The target is a hepatic lectin-like protein from the mite Leptotrombidium deliense, possibly just one domain of it, and the binder is a nanobody.

Target sequence: MTTFKNRIKICSSLNAFVLMIDTEFENAFIRENFVGKYWLGALRYPESHNFMKINKSEYVRFTNWRKGEPNNYLQNEYCIETEKGEWNDLSCYEKRFGICEKPIGIGVTVWTEWRISNC

Starting nanobody: QVQLQESGGGLVQAGGSLRLSCAASGNISSISLMGWYRQAPGKERELVAGITGTGRTFYADSVKGRFTISRDNAKNTVYLQMNSLKPEDTAVYYCAVIPLVSLASSTFSYYWGQGTQVTVSS

Predicted starting complex, target first:
Amino acid sequence: MTTFKNRIKICSSLNAFVLMIDTEFENAFIRENFVGKYWLGALRYPESHNFMKINKSEYVRFTNWRKGEPNNYLQNEYCIETEKGEWNDLSCYEKRFGICEKPIGIGVTVWTEWRISNC
Amino acid sequence: QVQLQESGGGLVQAGGSLRLSCAASGNISSISLMGWYRQAPGKERELVAGITGTGRTFYADSVKGRFTISRDNAKNTVYLQMNSLKPEDTAVYYCAVIPLVSLASSTFSYYWGQGTQVTVSS
Repeated sequence: MTTFKNRIKICSSLNAFVLMIDTEFENAFIRENFVGKYWLGALRYPESHNFMKINKSEYVRFTNWRKGEPNNYLQNEYCIETEKGEWNDLSCYEKRFGICEKPIGIGVTVWTEWRISNC
Repeated sequence: QVQLQESGGGLVQAGGSLRLSCAASGNISSISLMGWYRQAPGKERELVAGITGTGRTFYADSVKGRFTISRDNAKNTVYLQMNSLKPEDTAVYYCAVIPLVSLASSTFSYYWGQGTQVTVSS
């Protein structure tokens, strides 16, 4: 598990990006196959209800927020986590698992999961 | 690696029906996620329907009640039954697969087919 900044560094070392879920199809895959809490590749702008994808200059359109989210608790929750396909905003300094995604040609995207036990 | 072969597209009059098929071959199993996207001219690719390894289905609001997704795990084939077709359903339909053959895998691929044209005339 890593901070969001460190997850960006891990994915960048693989010429990849932190996973961003863009459709119900992708969300269902994460929900059914991944246990634990994972970073999503988007950031809130200050004093905004909108999140922007870190790998594109575009706002997040698909969302699956847990009831009551996003709540921007303590006005310092600029990051997104997902657990079983349900999303929550949180501090980017928390530690979570991460998935790196890398487009590698027409019709193929490769995801790499890194599960770092708390060693 | 996975290969996808779509079929069943074509020209149909409004109110008609088509059945799309996508046969997946290669390193794939019954727990793989399968689905359909579409892209109309000048528009972004959008999710149409999906089916999980456990058989859970989901649909875009625009096709609910008209389209039915199903799969045949023995053939690794996903189907999209499209009924009550409308001109706005005109698009290239793409099969999508996320293969899952090992729970220990740390790398997952997102595969797309070449697409099959569906044209609904009024």

The site pairs a helical face of the target, carrying Phe25, Ala28, Phe29 and Glu32, with a strand running from Val108 to Glu113. The nanobody's CDR1, CDR2 and framework cover the helix, while CDR3 reaches both helix and strand. Numbering is sequential along each chain, with no antibody scheme. Every structure and every effect on binding here is computed, not measured. Each round edits the parent, meaning the best design so far.

Round 1 makes Thr107Ile, which is predicted to perform worse against the target than the parent. The threonine only grazes target Val110, Trp111 and Thr112, and the variant cannot be placed reliably, so the contacts do not explain the loss. The edit is dropped.

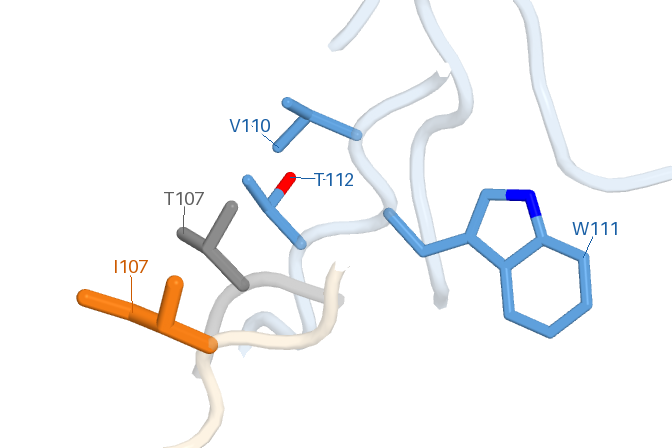
Thr107Ile, with the old side chain in gray, the new one in orange, and target Val110, Trp111 and Thr112 in blue. The close-ups each come from a single predicted structure, whose polar contacts are dashed; the text counts only contacts that most of the models share.

In round 2, Ile98Phe + Ser109Asn, the modelled interface binds far worse, and the parent stays. Binder Ile98 nestles against target Phe25, Phe29 and Trp111, whereas Ser109 only brushes the strand. The variant's position is uncertain, but a rigid ring may overcrowd that aromatic cluster.

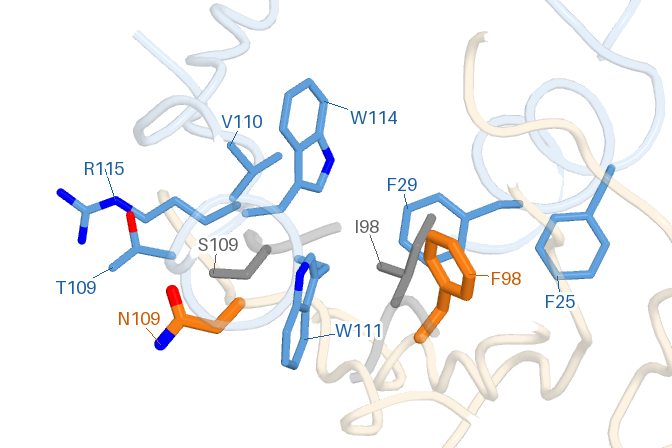
Ile98Phe + Ser109Asn, with target Phe25, Phe29, Thr109, Val110 and Trp111.

Computed scoring of Ile98Trp + Phe108Tyr, round 3, places it far below the parent. Position 98 again grows, and binder Phe108, which rests against target Phe29 and Phe34, gains a hydroxyl. No dependable binding mode emerges. Crowding or burial of a polar group could be responsible, and neither edit is kept.

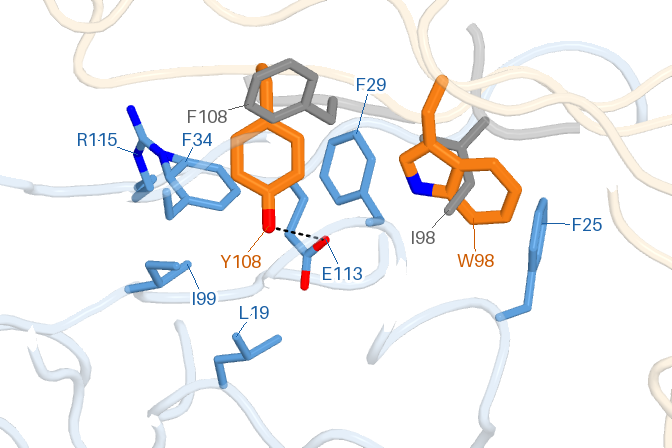
Ile98Trp + Phe108Tyr, with target residues including Phe25, Phe29 and Phe34.

The round 4 binder, with Thr52Val + Ser109Arg, is expected to bind far less avidly than the parent. Binder Thr52 lies against target Glu32, and valine removes its hydroxyl beside that charge, while arginine adds bulk near the strand. The resulting complex is uncertain and either edit could be at fault, so both go.

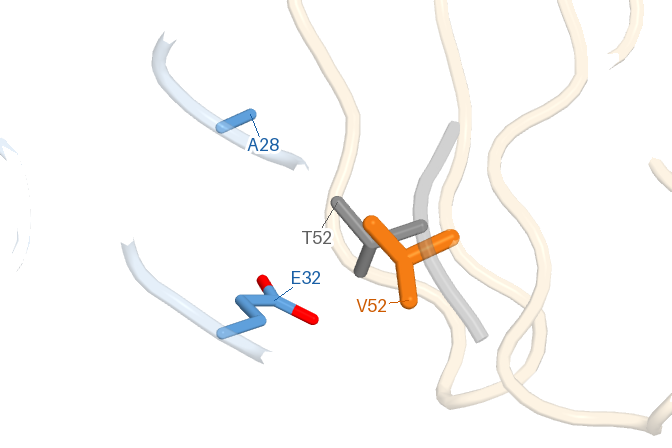
Thr52Val laid onto the parent's pose, with target Ala28 and Glu32.

In round 5, the Tyr110Met variant is predicted to perform better than the parent. The tyrosine contacts target Phe25, Glu26, Thr109 and Trp111, with a backbone hydrogen bond to Thr109. Methionine retains only the Phe25 contact, so added contacts cannot explain the gain. Perhaps a flexible, nonpolar chain fits more easily beside that ring. This variant becomes the parent.

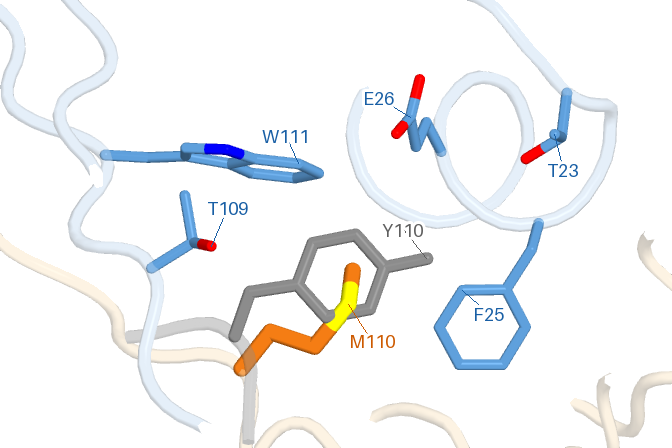
Tyr110Met, with target Thr23, Phe25, Glu26, Thr109 and Trp111.

For Ser109Asn in round 6, the modelled interface binds about the same. Serine skims target Val108, Thr109 and Val110, while asparagine settles against Val108 to no clear benefit. The edit is not kept, but its neutrality suggests that Ile98Phe does the damage in round 2, albeit on a different parent.

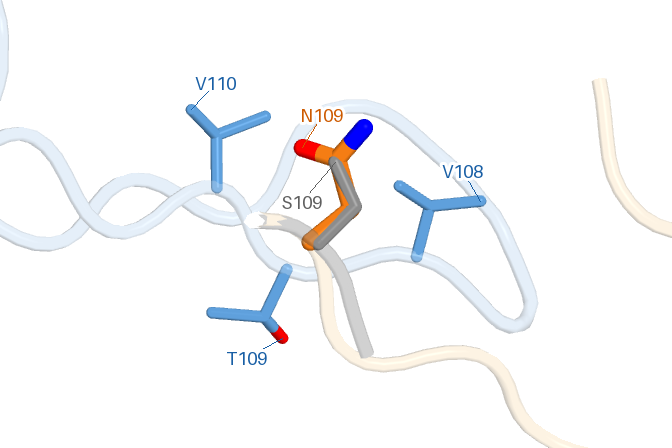
Ser109Asn, with target Val108, Thr109 and Val110.

Round 7 tries Tyr111Thr, and the prediction puts it far below the parent. Binder Tyr111 has no consistent target contact in this parent, and the variant has no trustworthy placement, so contacts offer no explanation. The ring may help shape CDR3, and it stays.

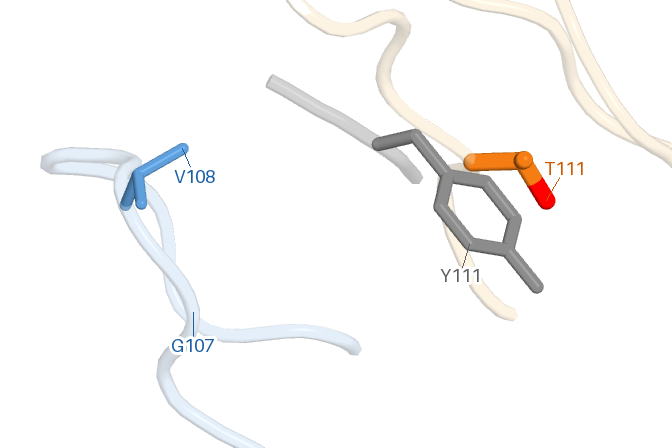
Tyr111Thr, with target Gly107 and Val108.

With Thr54Val, the round 8 binder is expected to bind far less avidly. Binder Thr54 sits at the fringe of target Glu32. Valine is similar in size but lacks the hydroxyl, which suggests that polarity matters here, although its own contacts are uncertain. The edit is discarded.

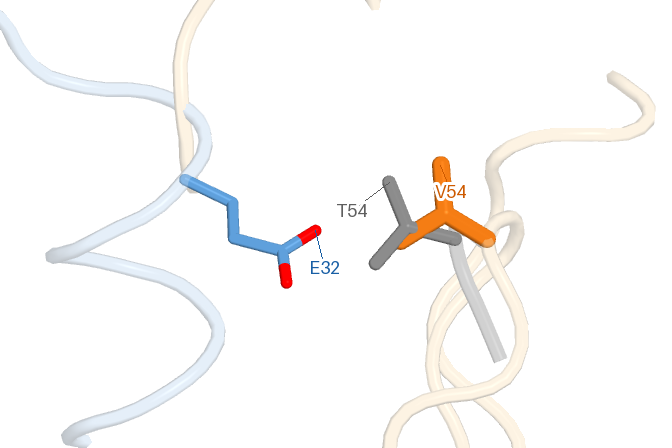
Thr54Val laid onto the parent's pose, with target Glu32.

Round 9's Ser106Gly + Met110Arg variant is predicted to perform far worse than the parent. Binder Ser106 lightly meets target Trp111, Thr112 and Glu113, and Met110 leans on target Phe25. Glycine may loosen the loop, and arginine would bring charge to a nonpolar contact. No reliable complex distinguishes these possibilities, and the parent stands.

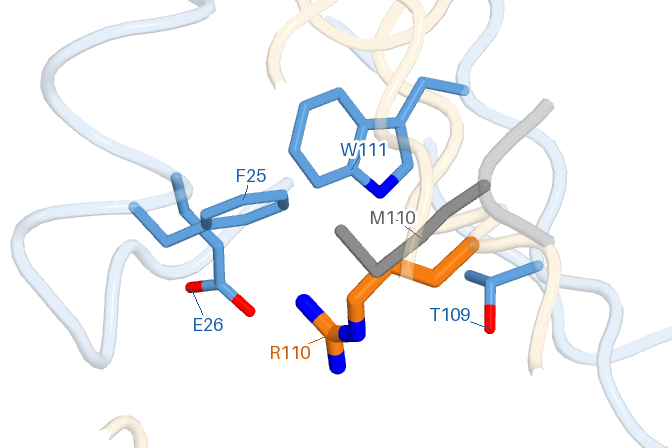
Met110Arg laid onto the parent's pose, with target Phe25, Glu26, Thr109 and Trp111.

For Phe108Leu, round 10, the computed interface binds far worse. The binder's phenylalanine presses against target Phe29 and Phe34, and with leucine the nanobody finds no convincing position. Hydrophobicity alone seems insufficient, perhaps because this patch needs a broad aromatic face. The edit is dropped.

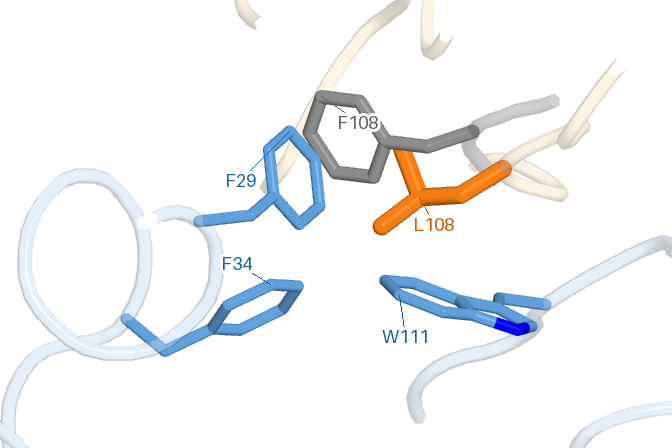
Phe108Leu, with target Phe29, Phe34 and Trp111.

Computed scoring of round 11, Met34Val + Gly53Asn + Arg56Tyr, places it far below the parent. Binder Met34 and Gly53 graze target Phe25 and Glu32 respectively, and binder Arg56 sits near the like charge of target Arg31. Any relief of that repulsion is apparently outweighed, though the uncertain structure cannot show by what. None of the edits carries forward.

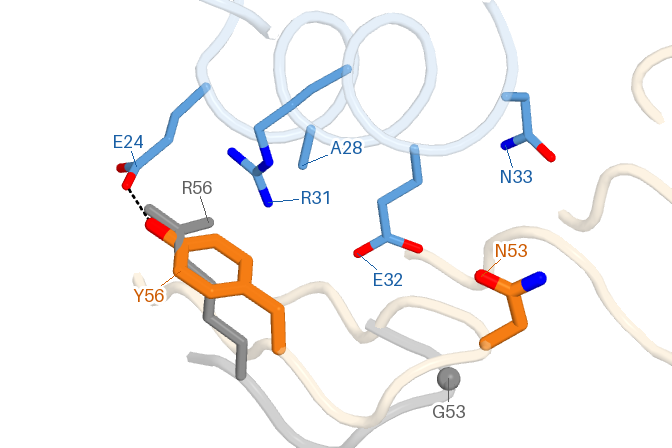
Gly53Asn + Arg56Tyr, with target Glu24, Ala28, Arg31, Glu32 and Asn33.

In round 12, the binder with Gly50Ser + Phe58Met + Tyr111Lys is expected to bind far less avidly. Binder Phe58 covers target Glu24, Phe25 and Ala28, and Gly50 just reaches Phe25. The new contacts are unresolved. Losing the Phe58 ring may hurt, but so may replacing binder Tyr111, as in round 7. The parent is unchanged.

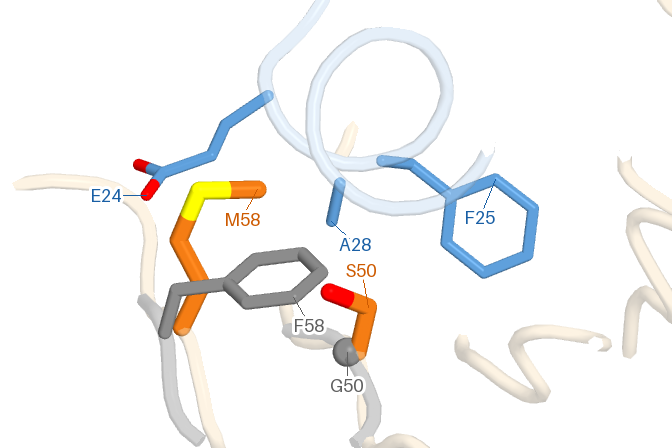
Gly50Ser + Phe58Met laid onto the parent's pose, with target Glu24, Phe25 and Ala28.

The Gly35Ser + Ser106Gly variant of round 13 is predicted to perform far worse, and is set aside. Binder Gly35 borders target Phe25, where even a small side chain may not fit, and glycine at 106 could again slacken CDR3 beside the strand. Without a dependable structure, both remain guesses.

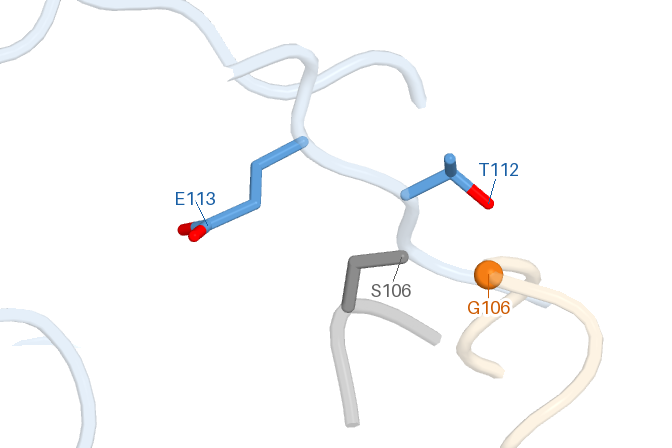
Ser106Gly laid onto the parent's pose, with target Thr112 and Glu113.

Round 14 tests Met110Arg alone, and the modelled interface binds far worse. Methionine's contact with target Phe25 gives way to an uncertain arrangement, plausibly because a charged group is costly to bury there. This edit would suffice to account for round 9. Methionine stays.

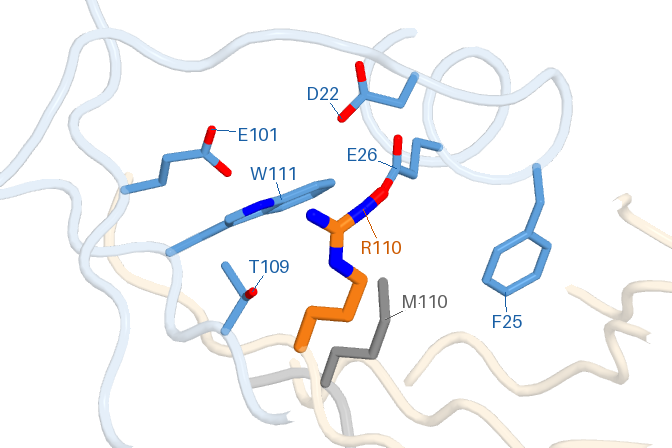
Met110Arg, with target residues including Phe25, Glu26, Thr109 and Trp111.

The prediction for Leu33Ala + Thr52Gln + Thr54Arg, round 15, falls far below the parent. Binder Leu33 spans target Phe25, Ala28 and Phe29, while both threonines neighbour target Glu32. Alanine may leave a hollow, and the longer polar chains may crowd the helix. The variant cannot be positioned with confidence, and all three edits are dropped.

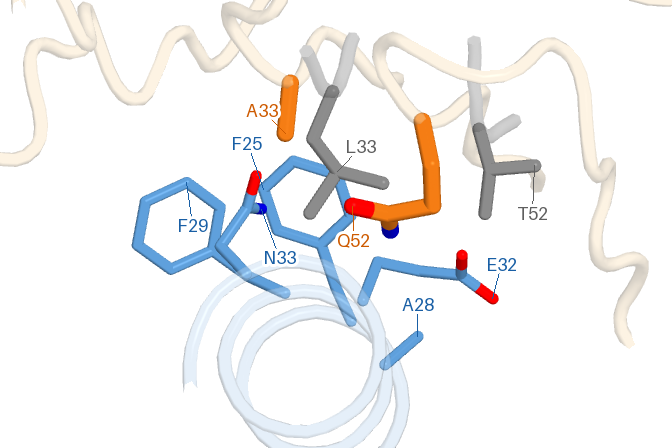
Leu33Ala + Thr52Gln, with target Phe25, Ala28, Phe29, Glu32 and Asn33.

With Ser106Arg + Phe108Trp + Ser109Tyr, the round 16 binder is expected to bind more avidly than the parent. Tryptophan keeps the contacts with target Phe29 and Phe34, reaches Glu113, and pairs its backbone with that of target Trp111. Where the serines only skim the strand, Arg106 makes a backbone hydrogen bond to target Glu113, and Tyr109 lies against target Ile104 and Val110. A firmer hold on the strand probably outweighs the new proximity of binder Glu44 to target Glu58, though no single edit can take the credit. All three enter the parent.

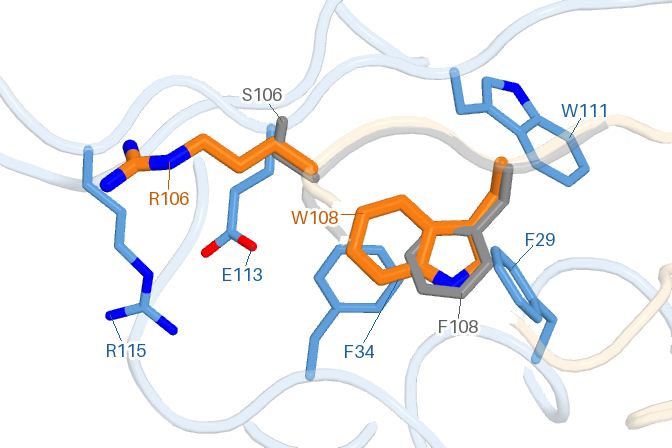
Ser106Arg + Phe108Trp, with target Phe29, Phe34, Trp111, Glu113 and Arg115.

In round 17, Gly53Ser + Pro99Ala is predicted to perform better than the parent. Gly53 has no lasting contact, but serine hydrogen-bonds to target Glu32 through both backbone and side chain. Position 99 makes no steady contact before or after, though it could affect loop shape. Elsewhere, binder Ser32 engages target Phe29 and Glu32, binder Trp108 trades target Glu113 for Asn33, and binder Glu44 is no longer close to target Glu58. Binder Arg106 loses its backbone bond. The new bonds to Glu32 are a plausible but unisolated cause, and both edits are kept.

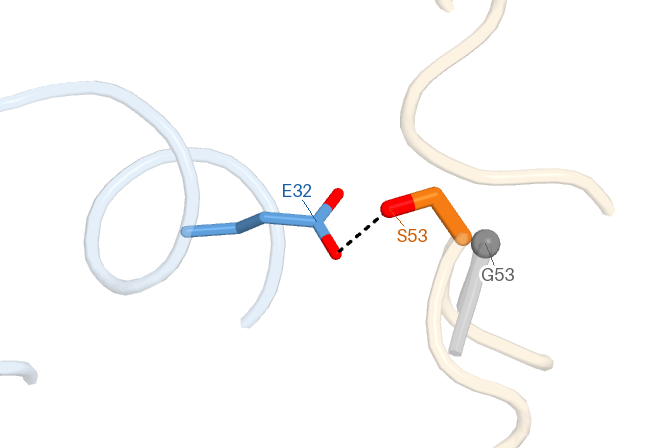
Gly53Ser, with target Glu32.

For Arg106Tyr + Thr107Leu in round 18, the computed interface binds about as well as the parent's. Arg106 now has a salt bridge to target Glu113, which tyrosine exchanges for a glancing touch on Trp111. Leucine sits more snugly than threonine against target Val110 and Thr112. Loss and gain may cancel, and the parent stays.

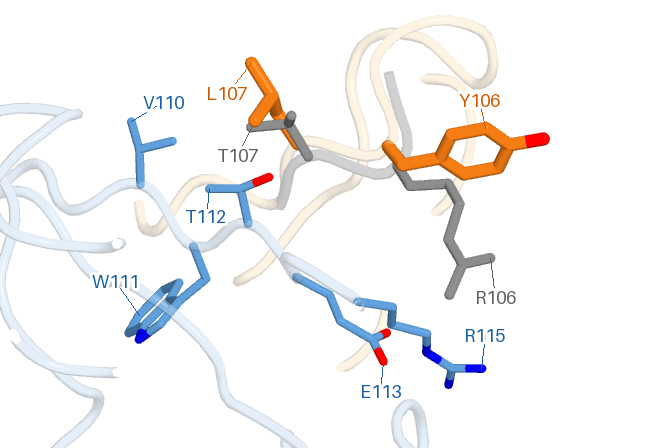
Arg106Tyr + Thr107Leu, with target Val110, Trp111, Thr112, Glu113 and Arg115.

The best design overall is that of round 17, carrying Gly53Ser + Pro99Ala + Ser106Arg + Phe108Trp + Ser109Tyr + Tyr110Met. It is predicted to bind far better than the starting nanobody, with moderate confidence in its modelled interface.

Final nanobody: QVQLQESGGGLVQAGGSLRLSCAASGNISSISLMGWYRQAPGKERELVAGITSTGRTFYADSVKGRFTISRDNAKNTVYLQMNSLKPEDTAVYYCAVIALVSLASRTWYMYWGQGTQVTVSS

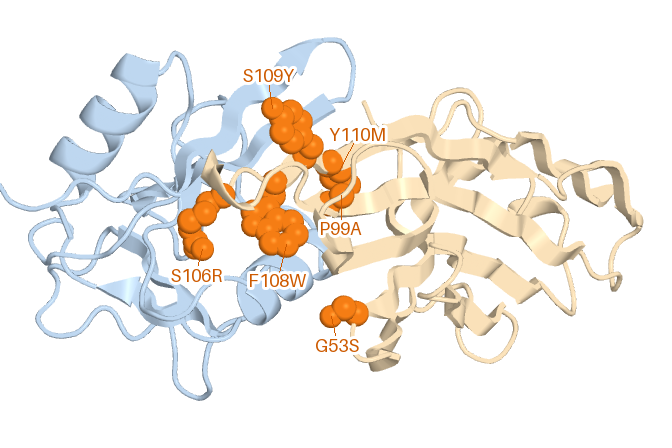
The final complex, with the target in pale blue, the binder in pale orange, and side chains that differ from the start as orange spheres.

The predictions favor a binder that surrounds target Phe25 and Phe29 with well-fitted, largely nonpolar side chains, here Leu33, Tyr37, Leu47, Phe58, Ala96, Ile98 and Met110. They also favor a large aromatic at binder position 108 against target Phe29 and Phe34, and a CDR3 backbone paired with the target strand. Trp108 does well in company with Arg106 and Tyr109. Around target Glu32, the preference appears to be for small hydroxyl-bearing residues, as in binder Ser32, Thr52, Ser53 and Thr54.

Single edits to the binder argue against arginine at 110, leucine at 108, valine at 54, isoleucine at 107 and threonine at 111. Combined edits caution, less directly, against aromatic bulk at 98, glycine at 106 and trimming Leu33 or Phe58. The predictions also favor keeping binder Thr54 and Tyr111, a reminder that a residue with little target contact is not necessarily free to change.